Side-chain changes in an antibody Fv against a UPF0102 protein

The starting design is an antibody Fv that sits across two helical stretches and a strand-and-loop segment of the Bacillota UPF0102 protein SAMN02745823_00132. All structures and outcomes here are computed, with none measured in an experiment.

Target: MNTKIQGRWGEALALDYLRRKKYEAVGMGYRTRYGEIDLIVKNREFIVFAEVKLRKSDKFAQAREFVDRSKQERLRKTAALWLCEHETALQPRFDVIEIYAPYGTETRLPTINHIENAF

Starting design: VH: EVQLVESGGGLVQPGRSLRLSCTASGFTVDYNWPSWVRQAPGKGLEWVAEIYDEDGEYHTEYAESVKGRFTISRDDSKSIVYLQMNSLRTEDTALYYCTRYGTGSDSDDDDSPIDMEVWGKGTTVTVSS VL: DIQMTQSPSSVSASVGDRVTITCRASQSIRKKINWYQQKPGKAPKLLIYAGSNLESGVPSRFSGSGSGTDFTLTISSLQPEDFASYFCQQIYEYPYTFGGGTKVEME

The two are predicted to dock like this:
């Protein structure tokens, strides 16, 4: 399976999930010198910078569900640059969207765990 | 010590060429858009060039003062960034830094890896007749 | 190219003083400005990124402010290790130009 196709599939699932929760898509794959943000969405209160994690293993890998400090710092810097480019009164928030898909893109009913304000 | 290492500087005559190299020492760099910045003796900083990726392709940008003469490139198999400097002029005389953003440690204890903008010590280019 | 005009070129100050350094951009750069510290014989070190965001490990006595064309770096209470040169850099559009620098030296 092409890793690029799996990544796009996971991001599409996360975006569909977020739209069902009344978030509006703002951007995808925003890259800077400091890093990349997978999804940017908003609602009436928040501008949300979301990291998408596609997982095939069960939930025993809990310690690996969170973004480590190094990745958090890269995400914060990348978001700061986005906020410089896009004026908003919305409160920034960082989320993690975990997608459990044991069969990859062939998974029929992937499970989504949305961690709001993850860091 | 965690650092970037520049090399390839030297004394050359106007109109000649040099190639600078930049390699990482002491850390793993996960994400970066390498840049070159120079500083003439007793002067301020001047941004020179950057190589970045967009849509799976590398792109380059240059200061107007070097455009057409300098070329930034990278060799991912060797984790090296280059600055090819052609048609050198006396005003190109400077200490050349490479800079990257990456994960490293500012001490020998790595219990808290730090993301930071990393600068090398620089390599000196002197263009004189 | 966007020109960054930094002032003053130097300032004499004592430990404990409040030091203010300014940069003016030749056009609006919103908040896309970085501030660097450089000690003699050393490479620059990032202090403030994207307007007012403090780099990890940088003391809170450093702050950045401003938007549009006028920007300020403030050191609220100067410490002995703060005697250095300071540079602003716009990160709004290529080429990412620097200001001319400000040397903060002991009175």

Binder residues are marked HC (heavy chain) or LC (light chain) and numbered sequentially along each chain. Unmarked residues belong to the target.

The heavy chain faces a basic patch: HC Glu50 and HC Glu117 pair with Arg33, HC Asp53 with Arg31, and HC Asp115 with Arg74, while HC Trp33 and HC Tyr101 supply aromatic packing. The light chain follows the helix from Lys77 to Glu85.

The first mutant, HC T103W, replaces a threonine that hydrogen bonds to Ser70 and Arg74. It is predicted to impair binding. No reliable pose emerges, so it is only an inference that the indole is too bulky for this polar spot.

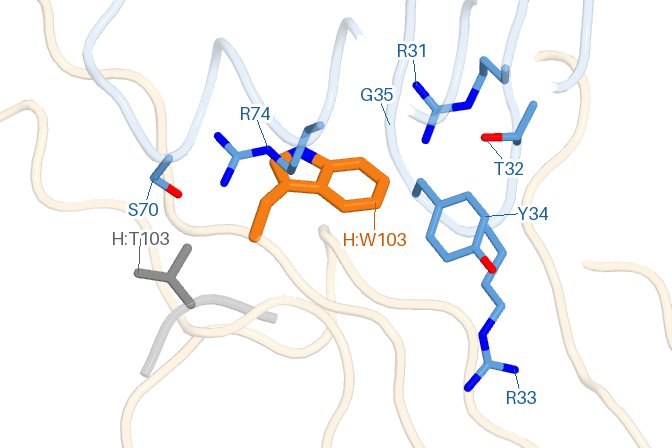
HC T103W overlaid on the earlier pose near Ser70 and Arg74, with the old side chain gray, the new one orange and target residues blue. Here and below, any dashes link polar atoms that lie close in one sampled model; the text goes by what most predictions agree on, which may be fewer bonds.

HC D53S, LC K31F and LC Y49W alter, respectively, a salt bridge to Arg31, a glancing contact with Cys84 and packing against Lys77 and Ala80. The mutant comes out behind the start in the prediction. Its placement is uncertain, leaving no contacts to explain why.

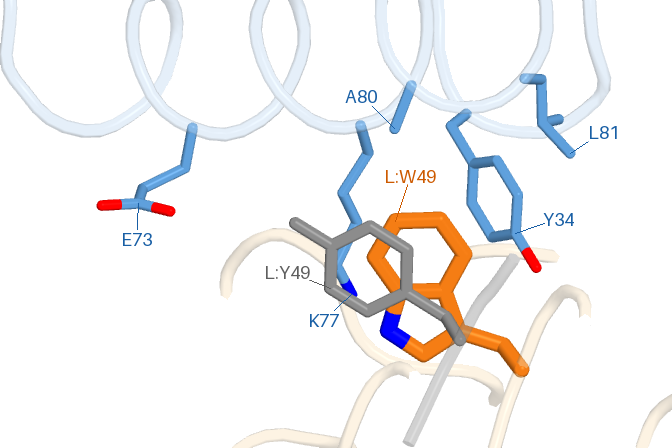
LC Y49W near Tyr34, Lys77 and Ala80.

HC V29D changes a CDR-H1 valine with no persistent target contact. It is far superior by the score and becomes the best design so far. The aspartate forms a salt bridge with Arg74, and adding negative charge beside this basic patch probably explains the gain. The neighbors also adjust: HC Tyr31 meets Arg33, HC Glu50 loses its bridge to Arg33, and HC Asp53 trades its Arg31 bridge for a backbone hydrogen bond.

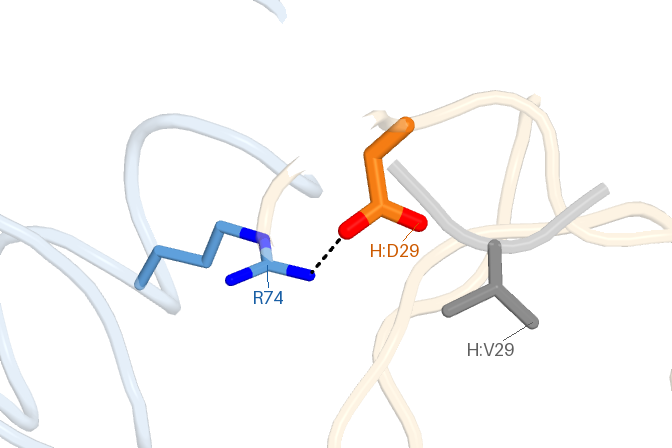
HC V29D beside Arg74, with the old binder overlaid on the new pose.

HC T103S trims a methyl group from the threonine, which now hydrogen bonds to Arg74. The prediction is essentially level, so threonine stays. Serine bonds to both Ser70 and Arg74, suggesting that either small hydroxyl side chain serves.

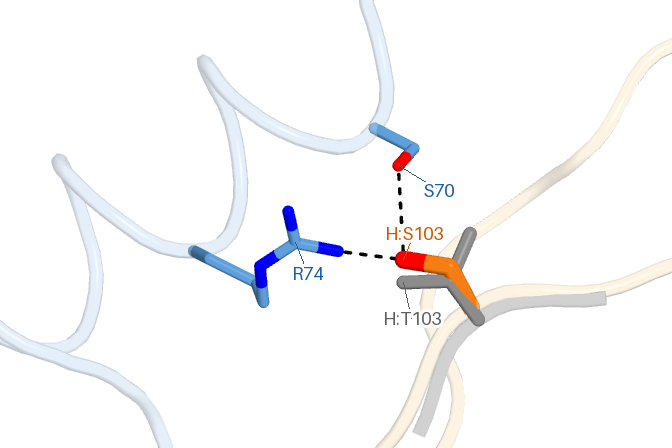
HC T103S with Ser70 and Arg74.

LC K32Y replaces a CDR-L1 lysine that lies against Leu81, Cys84 and Glu85 and pairs with that glutamate. It is predicted to destabilize the complex. Tyrosine keeps the packing and hydrogen bonds to Glu85 and the backbones of Leu81 and Glu85. Those bonds may not repay the combined cost of losing the charge and fitting in a large ring.

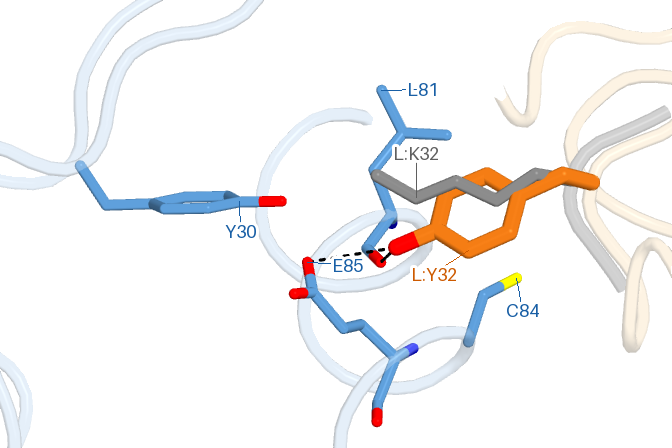
LC K32Y with Leu81, Cys84 and Glu85.

The next mutant combines HC Y31Q, HC Y101Q and LC K32V. HC Tyr31 covers Arg31 through Glu36 and bonds to the Thr32 and Gly35 backbones, HC Tyr101 contacts Tyr34, Arg74 and Lys77, and LC Lys32 pairs with Glu85. The result is inferior by the score. HC Gln31 makes hydrogen bonds but packs only against Gly35, HC Gln101 keeps only Tyr34, and LC Val32 only Cys84. Salt bridges also shift elsewhere. Lost aromatic packing is a plausible cause, though no substitution is isolated.

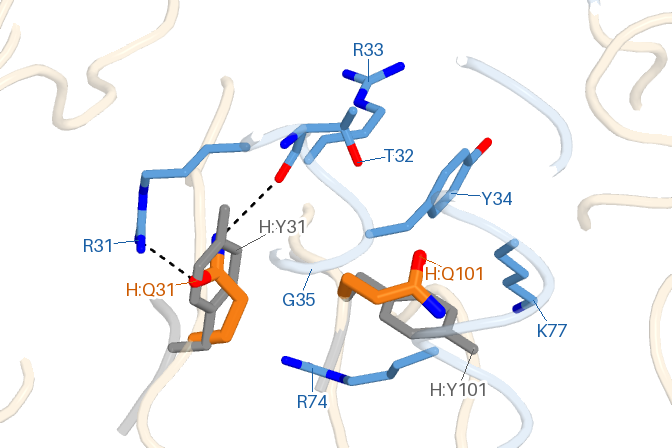
HC Y31Q and HC Y101Q with Arg31 through Gly35, Arg74 and Lys77.

HC T103S returns alongside LC R30K and LC G51N. The threonine bonds to Arg74, the arginine touches Glu85 and bonds to its backbone, and the glycine has no lasting contact. This mutant comes out ahead in the prediction, and all three substitutions carry forward. HC Ser103 bonds to Ser70, LC Lys30 repeats the arginine's contacts, and LC Asn51 finds no steady partner. With HC Tyr31 and HC Asp115 also shedding some contact, the interface does not explain the gain.

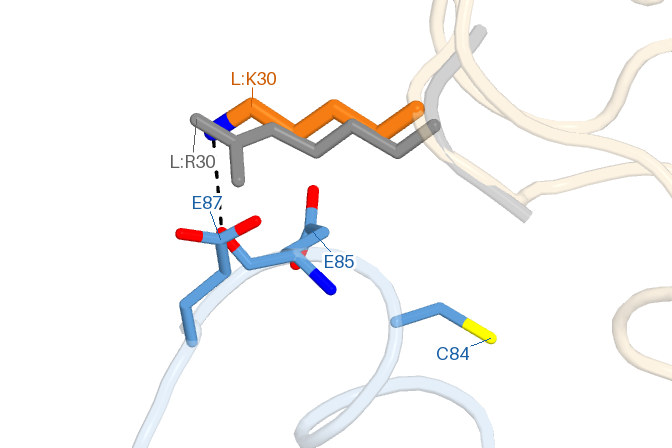
LC R30K near Cys84, Glu85 and Glu87.

HC P34H changes a CDR-H1 proline that does not engage the target. It is predicted to impair binding. Histidine makes no stable contact either. HC Glu54 reaches Arg31, but HC Glu117 loses its Arg33 bridge and LC Lys32 leaves Cys84, so the effect may be indirect, through loop shape.

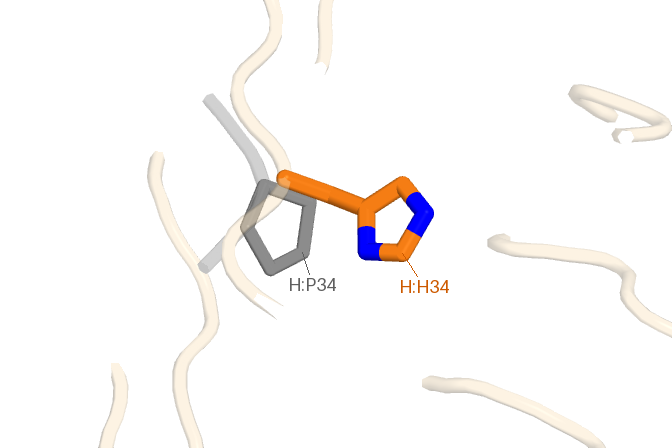
HC P34H, with no target residue close enough to draw.

HC D29P, HC P34A and HC Y58G replace the aspartate paired with Arg74 and two residues without steady contacts. The mutant is inferior by the score. None of the new residues holds the target, and HC Tyr31 loses its bonds to the Thr32 and Gly35 backbones. The missing salt bridge and a disturbed CDR-H1 are both likely contributors.

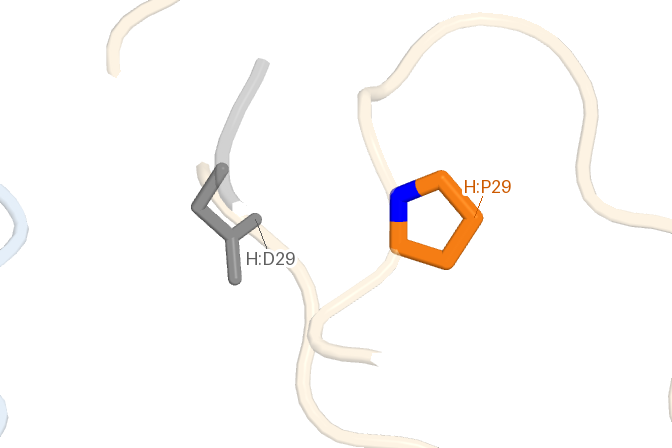
HC D29P, with the old binder overlaid on the new pose and no target residue near enough to draw.

HC S112T, HC E117Y and LC Y49L change a serine without a regular partner, the glutamate paired with Arg33 and a framework tyrosine resting on Lys77. The prediction puts this mutant far behind. HC Tyr117 packs against Tyr34, LC Leu49 touches Tyr34 and Lys77, and HC Thr112 remains unengaged. Losing the Arg33 bridge and some light-chain packing at Ala80 and Leu81 may outweigh the contacts gained, but the blame cannot be divided.

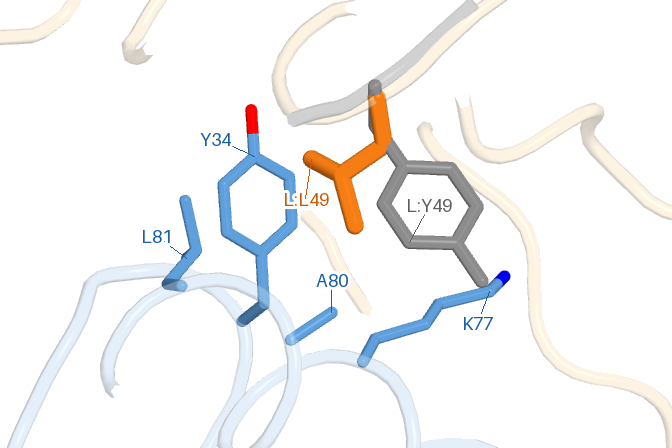
LC Y49L among Tyr34, Lys77, Ala80 and Leu81.

LC Y49N alone replaces that same tyrosine on Lys77. It is predicted to destabilize the complex. Asparagine touches Lys77 and hydrogen bonds to Tyr34, while LC Lys32 loses Cys84. The tyrosine ring probably covers the aliphatic stem of Lys77 better than a small amide can.

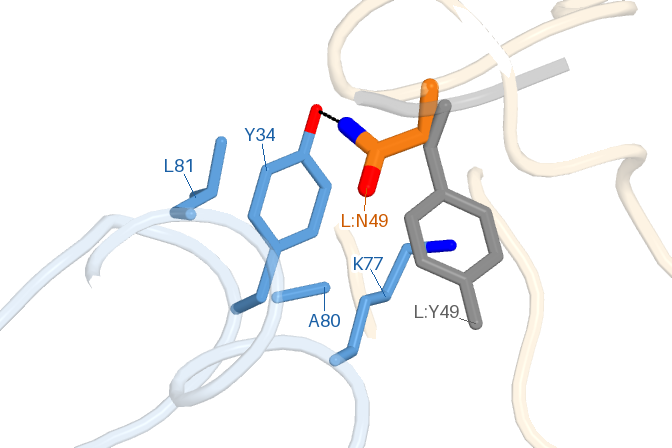
LC Y49N with Tyr34 and Lys77.

HC D53T, HC D115N and LC I91L come next. HC Asp53 bonds to Arg31 through its backbone, HC Asp115 contacts Ser70 and Glu73 and pairs with Arg74, and LC Ile91 touches Leu81. The mutant roughly ties the best design so far and is not kept. HC Thr53 preserves the backbone bond, LC Leu91 loses contact, and HC Asn115 hydrogen bonds to Ser70, Glu73 and Arg74, perhaps offsetting the lost salt bridge.

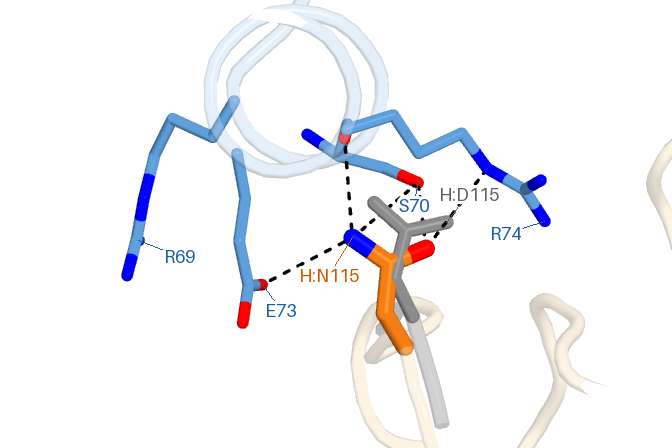
HC D115N with Ser70, Glu73 and Arg74.

LC N53Y enlarges a CDR-L2 residue that only grazes Ala80. Predicted binding is about unchanged, and asparagine stays. The ring settles against Ala80 while HC Asp55 loses a salt bridge with Arg8, and the two effects may cancel.

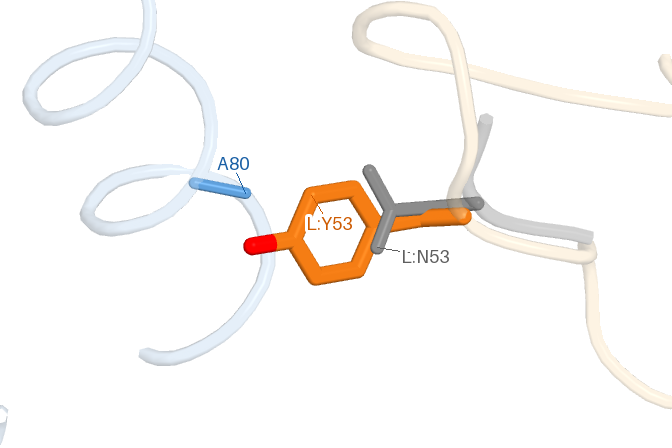
LC N53Y beside Ala80.

HC G104D, HC P113S and LC K32V replace a CDR-H3 glycine with no stable contact, a proline against Phe66 and the lysine paired with Glu85. Together they are predicted to improve binding and carry forward. HC Asp104 has no steady partner, HC Ser113 brushes Arg69, and LC Val32 packs against Cys84 and Glu85. LC Lys31 gains a backbone-to-backbone bond with Cys84, LC Tyr92 meets Glu85, and HC Glu54 meets Arg31. Compact valine may let CDR-L1 approach more closely, but it also appears in an earlier losing combination and cannot take the credit alone.

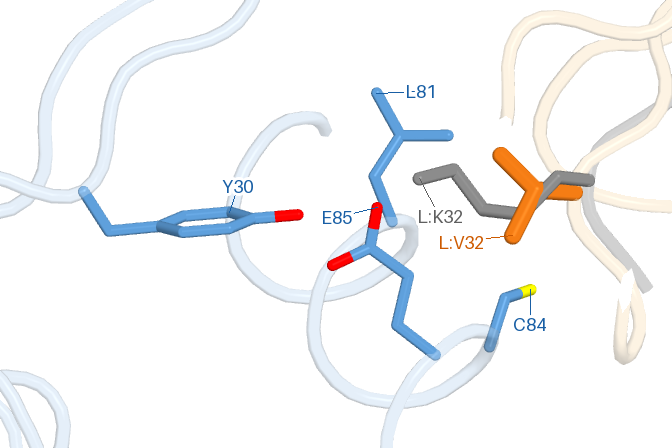
LC K32V near Leu81, Cys84 and Glu85.

Another mutant joins HC Y31K, HC E54W and HC D110E. The tyrosine bonds to the Thr32 and Gly35 backbones and lies against Tyr34 through Glu36 and Arg74, the glutamate touches Arg31, and the aspartate holds Arg69. It comes out behind in the prediction. HC Lys31 makes only a backbone bond to Arg74, HC Trp54 still touches Arg31, and HC Glu110 sits near the similarly charged Asp68. Lost ring packing and repulsion probably outweigh the bonds regained by HC Tyr101 and HC Asp115.

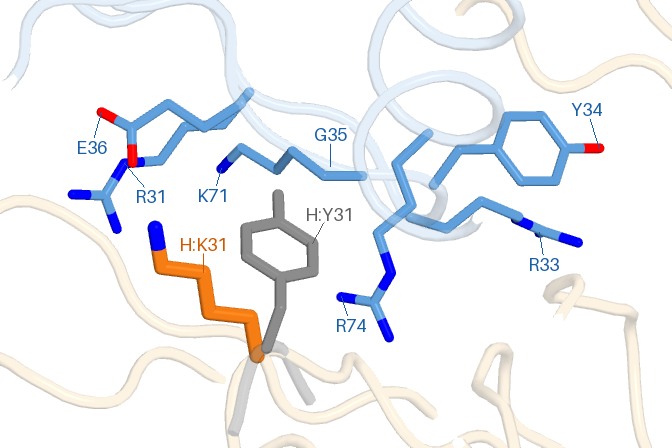
HC Y31K with Tyr34, Gly35, Glu36 and Arg74.

The best design overall carries HC V29D, T103S, G104D and P113S with LC R30K, K32V and G51N. It is far superior to the start by the score, and its interface is predicted with confidence.

Final design: VH: EVQLVESGGGLVQPGRSLRLSCTASGFTDDYNWPSWVRQAPGKGLEWVAEIYDEDGEYHTEYAESVKGRFTISRDDSKSIVYLQMNSLRTEDTALYYCTRYGSDSDSDDDDSSIDMEVWGKGTTVTVSS VL: DIQMTQSPSSVSASVGDRVTITCRASQSIKKVINWYQQKPGKAPKLLIYANSNLESGVPSRFSGSGSGTDFTLTISSLQPEDFASYFCQQIYEYPYTFGGGTKVEME

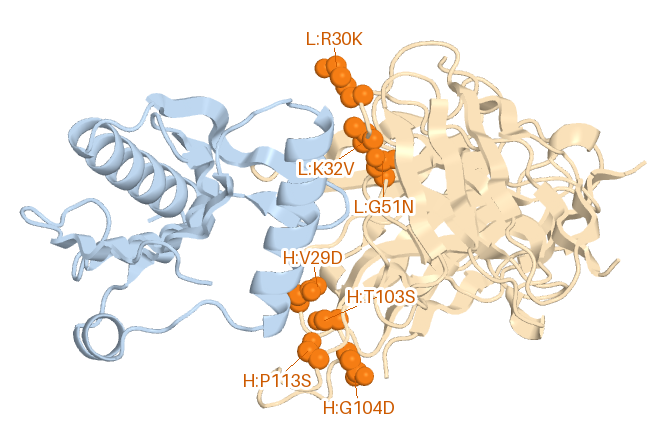
The final complex, with the target pale blue, the binder pale orange and side chains that differ from the start as orange spheres.

The predictions favor acidic side chains facing this target's basic residues. The clearest case is HC Asp29 against Arg74, joined in the final model by HC Glu117 against Arg33, HC Asp55 against Arg8 and LC Glu55 against Lys77. Aromatic rings provide much of the packing: HC Tyr31, HC Trp33 and HC Tyr101 around the Arg31 to Glu36 segment, and LC Tyr49 on Lys77, the only one of these tested alone. HC position 103 suits a small hydroxyl side chain, and LC position 32 accepts lysine or, in the final combination, valine.

The predictions disfavor tryptophan at HC 103, tyrosine at LC 32, histidine in place of HC Pro34, and combinations that remove the interface tyrosines, HC Asp29 or HC Glu117. Extra hydrogen bonds alone are a poor guide to better predicted binding.